The target is a bacterial DUF2442 domain-containing protein, possibly a single domain of it.

Target sequence: MYLGVKDVKPLQDYKLLLTFENDEVRYFDMYPYLDLGIFSELRDIAKFNALSVKFDTIEWPNGADLDPEVLYSESSVEALPFTYDQL

Starting minibinder sequence: NNNEKSNMSREEQIRMLEFILASARAFYKQGEFDKILFTYFAQQLERYFELSEEDLQRLRAFMKIKSFSPEENKEAFELLERVTEKLLEELRQ

Predicted starting complex, target first:
């Protein structure tokens, strides 16, 4: 069973909060993808922030997208997207 | 793999609540606090801590709102802040 994405919020440092169909909000880190092909264009923060929900996943204007199953399995509830390293 | 409250030390619990509180305040000050961030932090509190029935019901009521008006945004932030501070106080006793 695969959960689709119904909302997305871009954060600082190439991080995302994803809202899934079951109302879970999970943190996702795009940094590992920024060296991979079409995703490398997203290092430009204006391009990164231009993403949107299309159908049940996220898509950038340059055509980059990710499988909802990948988004769910690689996202986390534990990582605090903004202040984790303040200690 | 232990991301439930039963596997966290008291000190780890305090640090997590301090991070939630500081993060929520920073987002709010920056004008970035919204329903999505509220839900993310509220779900963290519900997942890792034992909340009073009243606090749980109030947090869940805000999570049912599709998007926040400016007044709801302020009220939701203040609720999250108070619940987080209450949990910190209880753990520091």
């Amino acid at each position: 069973m695969y959960l689709g994405v119904k909302d997305v919020k871009p954060l600082q440092d190439y991080k995302l909060l994803l809202t899934f169909e079951n109302d879970e909000v999970r943190y996702f880190d795009m940094y590992p993808y920024l060296d991979l092909g079409i995703f490398s264009e997203l290092r430009d923060i204006a391009k990164f922030n231009a993403l949107s929900v299309k159908f049940d996943t996220i898509e950038w204007p340059n055509g980059a997208d990710l499988d909802p199953e990948v988004l769910y399995s690689e996202s986390s509830v534990e990582a605090l997207p903004f202040t984790y390293d303040q200690l | 793999n232990n991301n439930e409250k039963s596997n966290m030390s008291r000190e780890e619990q305090i640090r997590m609540l301090e991070f939630i509180l500081a993060s929520a305040r920073a987002f709010y000050k920056q004008g970035e606090f919204d329903k999505i961030l509220f839900t993310y932090f509220a779900q963290q509190l519900e997942r890792y801590f034992e909340l009073s029935e009243e606090d749980l019901q109030r947090l869940r009521a805000f999570m049912k709102i599709k998007s926040f008006s400016p007044e709801e945004n302020k009220e939701a932030f203040e609720l999250l802040e108070r619940v987080t501070e209450k949990l910190l106080e209880e753990l520091r006793q």

All structures and binding outcomes here are computed predictions, with no measurements behind them.

## Trial 1: Ile36

The variant with methionine in place of binder Ile36 probably binds about as strongly as the starting design. From helix 3, isoleucine rests against target Asp7, Lys9 and Leu17. The longer methionine also reaches Val8 and Leu18, to no evident benefit, so the starting design remains the running best.

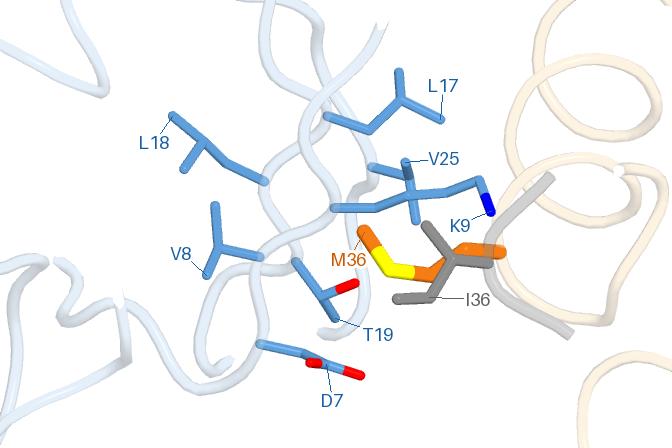
Methionine (orange) in place of binder Ile36 (gray), with target residues including Asp7, Val8, Lys9, Leu17 and Leu18 in blue. The close-ups each come from a single predicted structure, whose polar contacts are dashed; the discussion ignores those that don't recur across predictions.

## Trial 2: Ile36

Serine in place of Ile36 in the binder is predicted to weaken binding greatly. The variant cannot be placed reliably on the target. Small, polar serine probably cannot cover target Leu17 and the aliphatic stem of Lys9 as isoleucine and methionine do.

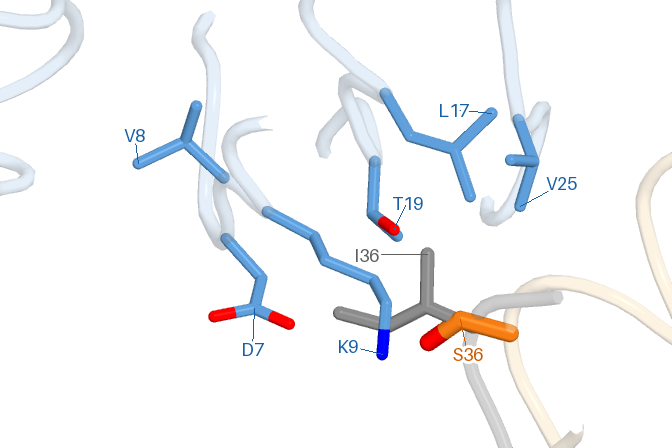
Serine in place of binder Ile36, with target Asp7, Lys9 and Leu17.

## Trial 3: Gln43

For predicted binding, leucine in place of binder Gln43 is very harmful. This helix 3 glutamine hydrogen-bonds to the backbone of target Asp23 and Val25, and without it no dependable complex emerges. Leucine has no polar side-chain group to make those bonds, which likely explains the loss.

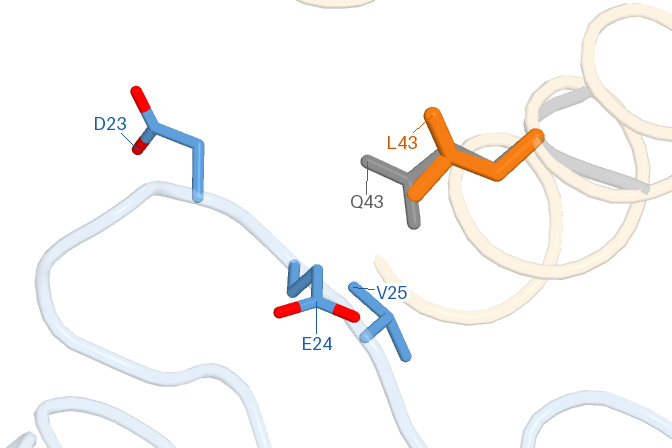
Leucine in place of binder Gln43, overlaid on the earlier pose, with target Asp23, Glu24 and Val25.

## Trial 4: Gln43

With asparagine in place of binder Gln43, modelled binding weakens sharply, and the binder's placement becomes uncertain. Asparagine keeps the amide but is one methylene shorter. Bonding to the backbone of target Asp23 and Val25 therefore seems to require glutamine's reach as well as its polarity.

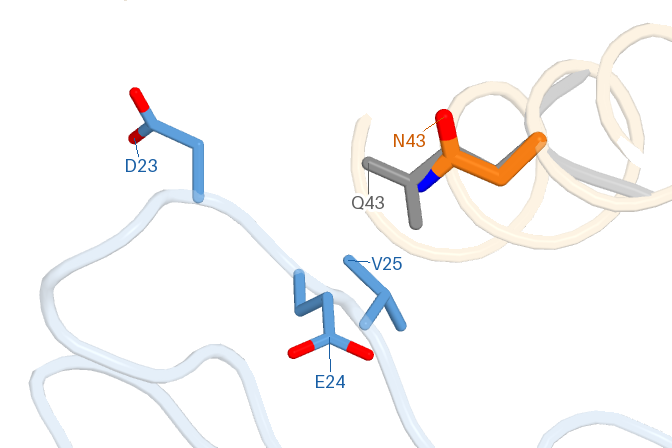
Asparagine in place of binder Gln43, overlaid on the earlier pose, with target Asp23, Glu24 and Val25.

## Trial 5: Tyr40

Leucine in place of binder Tyr40 is computed to be strongly destabilizing for binding. The tyrosine, on helix 3, lies against target Leu17, Val25 and Tyr27, whereas the variant has no well-defined bound position. Hydrophobicity alone appears insufficient, perhaps because this patch needs a broad, flat ring.

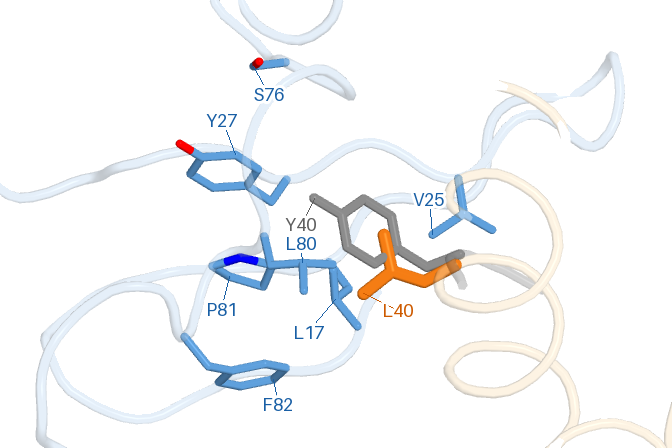
Leucine in place of binder Tyr40, with target Leu17, Val25 and Tyr27.

## Trial 6: Tyr40

The variant with glutamate in place of binder Tyr40 is expected to bind far less strongly. No reliable arrangement of the chains is found. The edit removes the ring and would put a charge against target Leu17, Val25 and Tyr27, where shedding its water is probably costly.

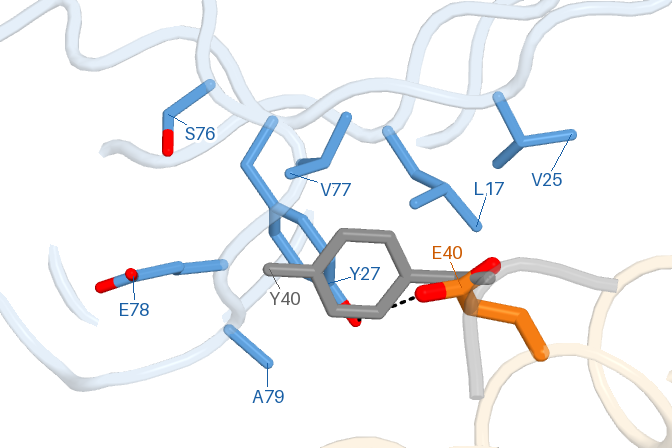
Glutamate in place of binder Tyr40, with target Leu17, Val25, Tyr27 and Glu78.

## Trial 7: Tyr40

Phenylalanine in place of Tyr40 in the binder greatly strengthens predicted binding. The ring keeps target Leu17, Val25 and Tyr27 and adds Val77 and Glu78, although binder Phe27 loses target Phe82. Removing the hydroxyl plausibly lets the ring settle better into this largely nonpolar site. The variant becomes the running best.

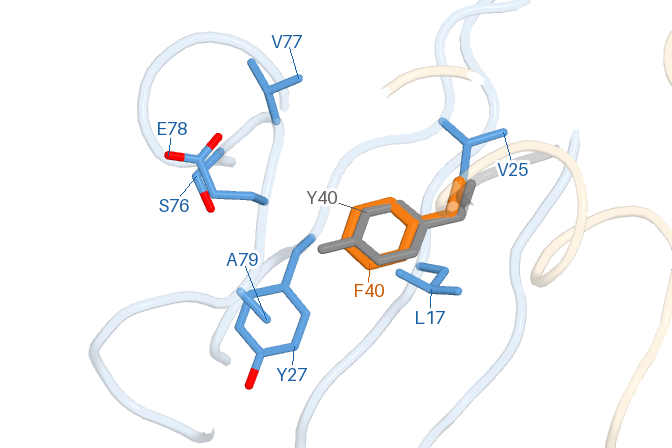
Phenylalanine in place of binder Tyr40, with target Leu17, Val25, Tyr27, Val77 and Glu78.

## Trial 8: Phe19

For modelled binding, glutamate in place of binder Phe19 is harmful. On helix 2 of the running best, phenylalanine covers target Ala79, Leu80 and Tyr84, while glutamate only grazes Leu80. Binder Gln44 gains packing and a backbone hydrogen bond at target Ala79, but binder Ile36 loses target Asp7, and binder Tyr48 its hydrogen bond to target Glu78. The cost may come from these losses together.

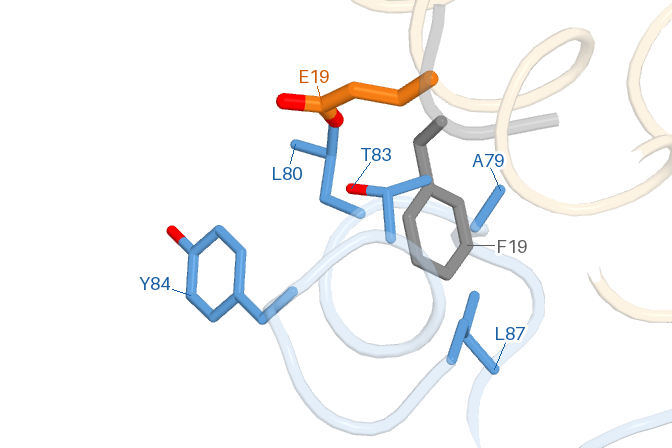
Glutamate in place of binder Phe19, with target Ala79, Leu80 and Tyr84.

## Trial 9: Ile36

With methionine in place of binder Ile36, now alongside Phe40, predicted binding weakens. Methionine again adds target Val8 and Leu18 to Asp7, Lys9 and Leu17. The contacts do not explain why a previously neutral edit is unfavorable in this background.

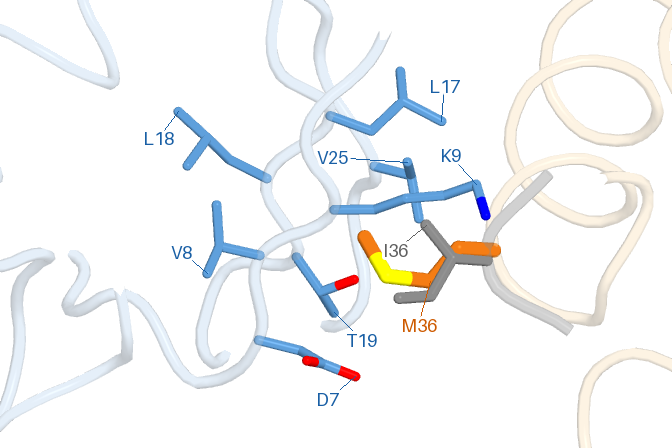
Methionine in place of binder Ile36, with target Asp7, Val8, Lys9, Leu17 and Leu18.

## Trial 10: Ile36 and Phe41

Methionine in place of binder Ile36, with tyrosine in place of Phe41, is computed to destabilize binding. Methionine keeps isoleucine's partners and extends to target Val8, Leu18, Thr19 and Val25. Neither residue at binder position 41, on helix 3, steadily engages the target. Methionine alone is already unfavorable, and tyrosine does not rescue it.

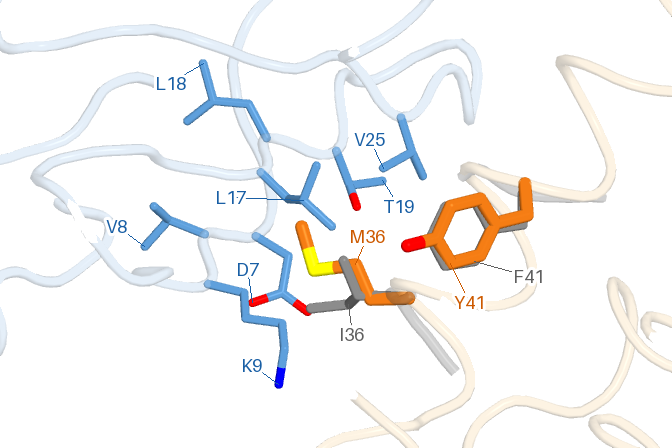
Methionine and tyrosine in place of binder Ile36 and Phe41, with target Lys9, Leu17, Thr19 and Val25.

## Trial 11: Arg15

The variant with leucine in place of binder Arg15 is predicted to bind far less strongly and has no trustworthy docked position. This helix 2 arginine makes no lasting target contact, so the contacts offer no explanation. An effect on the binder's fold or charge is possible.

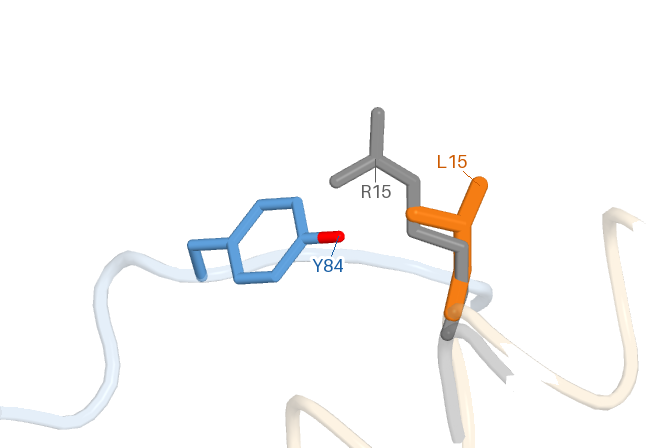
Leucine in place of binder Arg15, with target Tyr84.

## Trial 12: Thr39

Leucine in place of Thr39 in the binder weakens modelled binding. Both side chains sit against target Val25 from helix 3, so the added bulk brings no new partner. The compact threonine may simply fit better.

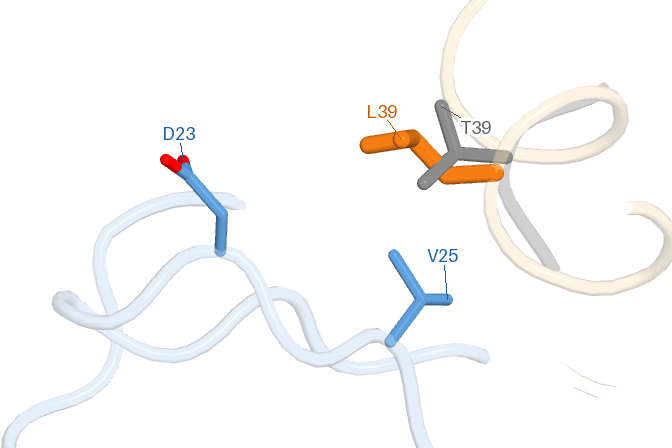
Leucine in place of binder Thr39, with target Asp23 and Val25.

## Trial 13: Asn1 and Lys66

For predicted binding, serine in place of binder Asn1 together with glutamate in place of Lys66 is beneficial. Both positions lie in loops, without persistent target contact before or after. The gain is unexplained, and neither edit can be credited alone. Both pass into the running best.

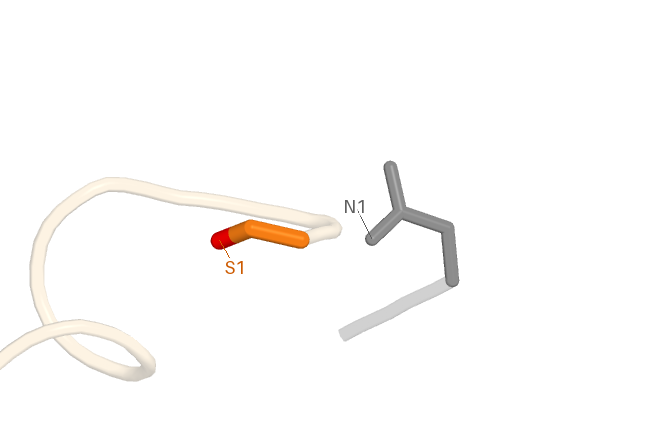
Serine in place of binder Asn1, with the old binder overlaid on the new pose and no target residue near enough to draw.

## Trial 14: Phe19

With tyrosine in place of binder Phe19, predicted binding holds about steady. In the running best, phenylalanine now only brushes target Leu80; tyrosine meets target Phe82 as the binder shifts. This part of the interface seems to allow alternative arrangements. The edit is not kept.

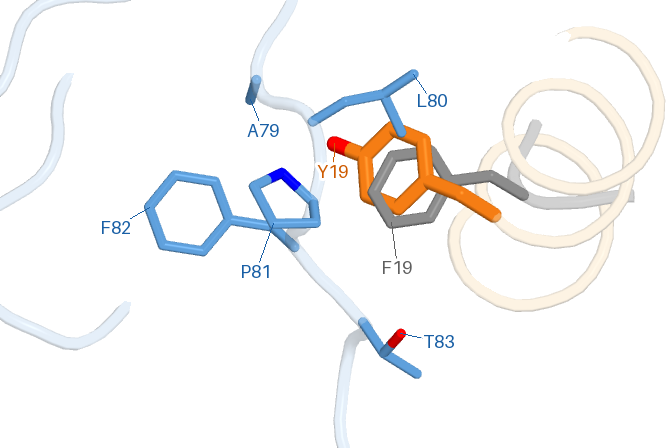
Tyrosine in place of binder Phe19, with target Leu80, Pro81 and Phe82.

## Trial 15: Glu32

Aspartate in place of binder Glu32 is computed to be stabilizing for binding. This loop position keeps its backbone hydrogen bond to target Lys9 but gives up the salt bridge. The shorter side chain may suit the loop, though the contacts do not account for the gain. The edit joins the running best.

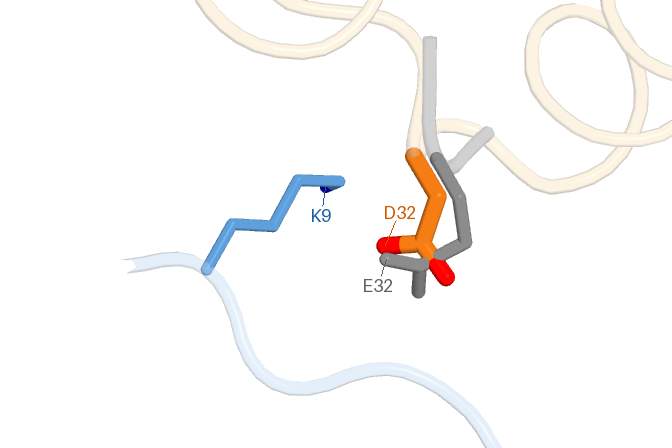
Aspartate in place of binder Glu32, with target Lys9.

## Trial 16: Phe19 and Ala22

The variant with lysine in place of binder Phe19 and arginine in place of Ala22 is expected to bind less strongly. Phenylalanine lies against target Leu80 and Leu87, whereas lysine skims Leu80 and Pro81. Position 22, also on helix 2, trades a faint contact with target Leu87 for one with Thr83.

The binder shifts: its Ala26 and Gln30 gain target Tyr84 and its Leu37 gains Lys9, but its Met16 loses target Leu80, and its Phe40 and Gln44 lose Glu78. This rearrangement may be the cost, and either edit could be responsible.

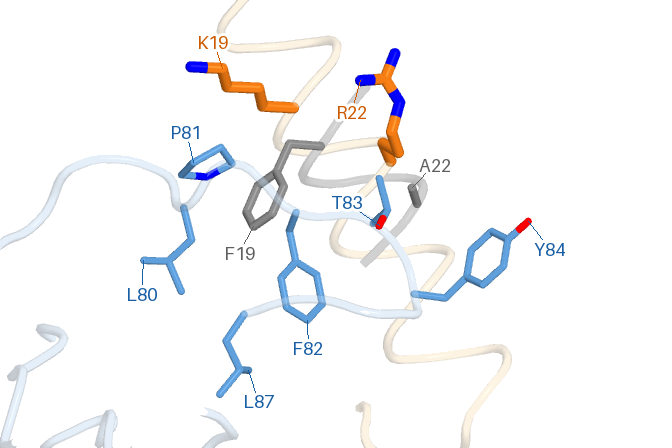
Lysine and arginine in place of binder Phe19 and Ala22, with target Leu80, Pro81, Thr83 and Leu87.

## Trial 17: Ala22 and Tyr48

Glycine in place of Ala22 and serine in place of Tyr48 in the binder leave predicted binding much as it is. Position 22 loses its light touch on target Leu87, and position 48, on helix 3, its hydrogen bond and packing with target Glu78. Binder Met16 also loses target Leu80, while binder Phe19 gains target Ala79 and Pro81, perhaps compensating. Neither edit is kept.

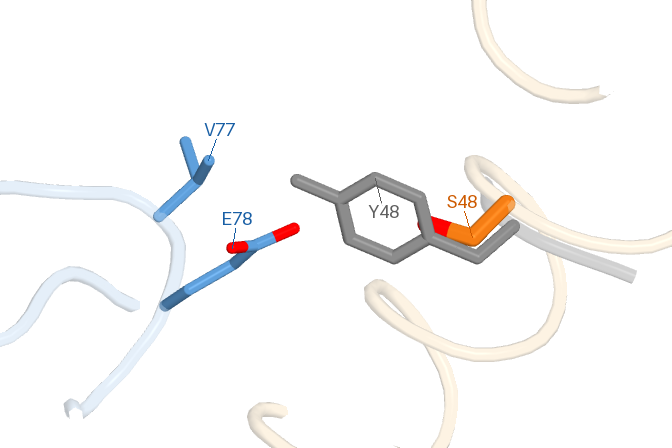
Serine in place of binder Tyr48, with target Val77 and Glu78.

## Trial 18: Met16 and Phe19

For modelled binding, histidine in place of binder Met16 with aspartate in place of Phe19 is largely inconsequential. On helix 2, methionine's packing against target Leu80 gives way to glancing contacts with Glu78 and Leu80, while aspartate keeps Leu80 but not Leu87.

In a shifted pose, binder Ser23 hydrogen-bonds to the backbone of target Pro81, and binder Ala26 and Phe27 meet target Gln86 and Pro81, respectively. Binder Phe40 loses target Glu78. These changes may cancel out, and the running best stands.

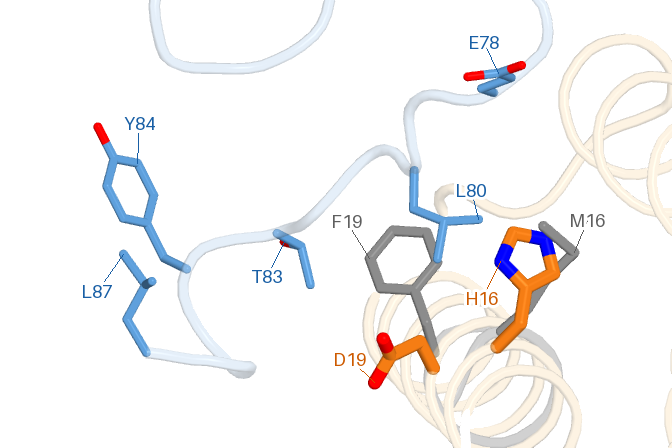
Histidine and aspartate in place of binder Met16 and Phe19, with target Glu78, Leu80 and Leu87.

## Trial 19: Leu37

With tyrosine in place of binder Leu37, predicted binding weakens severely, leaving no credible bound arrangement. In the running best, this helix 3 leucine only lightly contacts target Lys9 and Leu17. A larger ring may crowd the interface or disturb the binder's own packing.

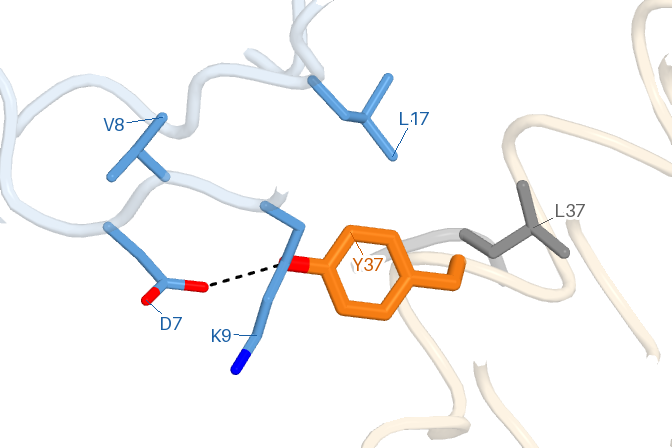
Tyrosine in place of binder Leu37, with target Asp7, Val8, Lys9 and Leu17.

## The best design and the target's preferences

The overall best design comes from trial 15 and is predicted to bind far better than the start. It carries serine in place of Asn1, aspartate in place of Glu32, phenylalanine in place of Tyr40 and glutamate in place of Lys66.

Final sequence: SNNEKSNMSREEQIRMLEFILASARAFYKQGDFDKILFTFFAQQLERYFELSEEDLQRLRAFMKIESFSPEENKEAFELLERVTEKLLEELRQ

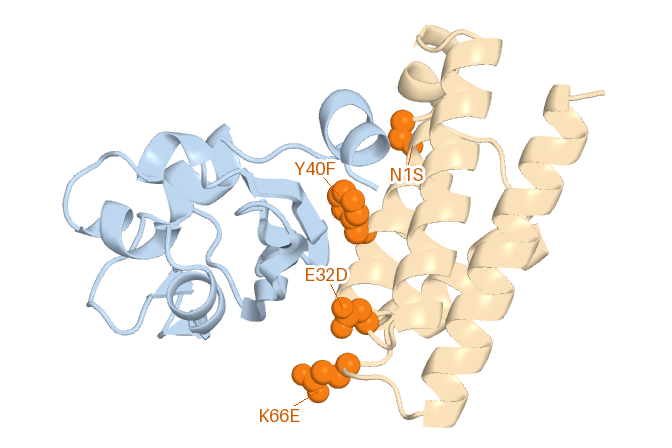
The final complex, with the target pale blue, the binder pale orange and side chains that differ from the start as orange spheres.

The predictions favor an interface carried by binder helix 3 against the target's strands. Position 40 needs an aromatic ring over target Leu17, Val25 and Tyr27, with phenylalanine much preferred to tyrosine. Position 43 needs glutamine's long amide to reach the backbone of target Asp23 and Val25. Around these, no tested replacement improves on the binder's branched Ile36, Leu37 and Thr39.

At target Lys9, the favored binder loop has Asp32 supplying a backbone hydrogen bond and Asp34 a salt bridge. Helix 2 is more adaptable near target Leu80: binder Phe19 serves, but so does tyrosine, or aspartate paired with His16. Binder Tyr48 appears dispensable, at least alongside Gly22, and Ser1 and Glu66 are favored as a pair.

In the binder, the predictions argue against leucine or glutamate at 40, leucine or asparagine at 43, serine or methionine at 36, and extra bulk at 37 or 39. They also disfavor glutamate at 19, Lys19 paired with Arg22, and leucine in place of Arg15, even though that arginine makes no steady contact with the target.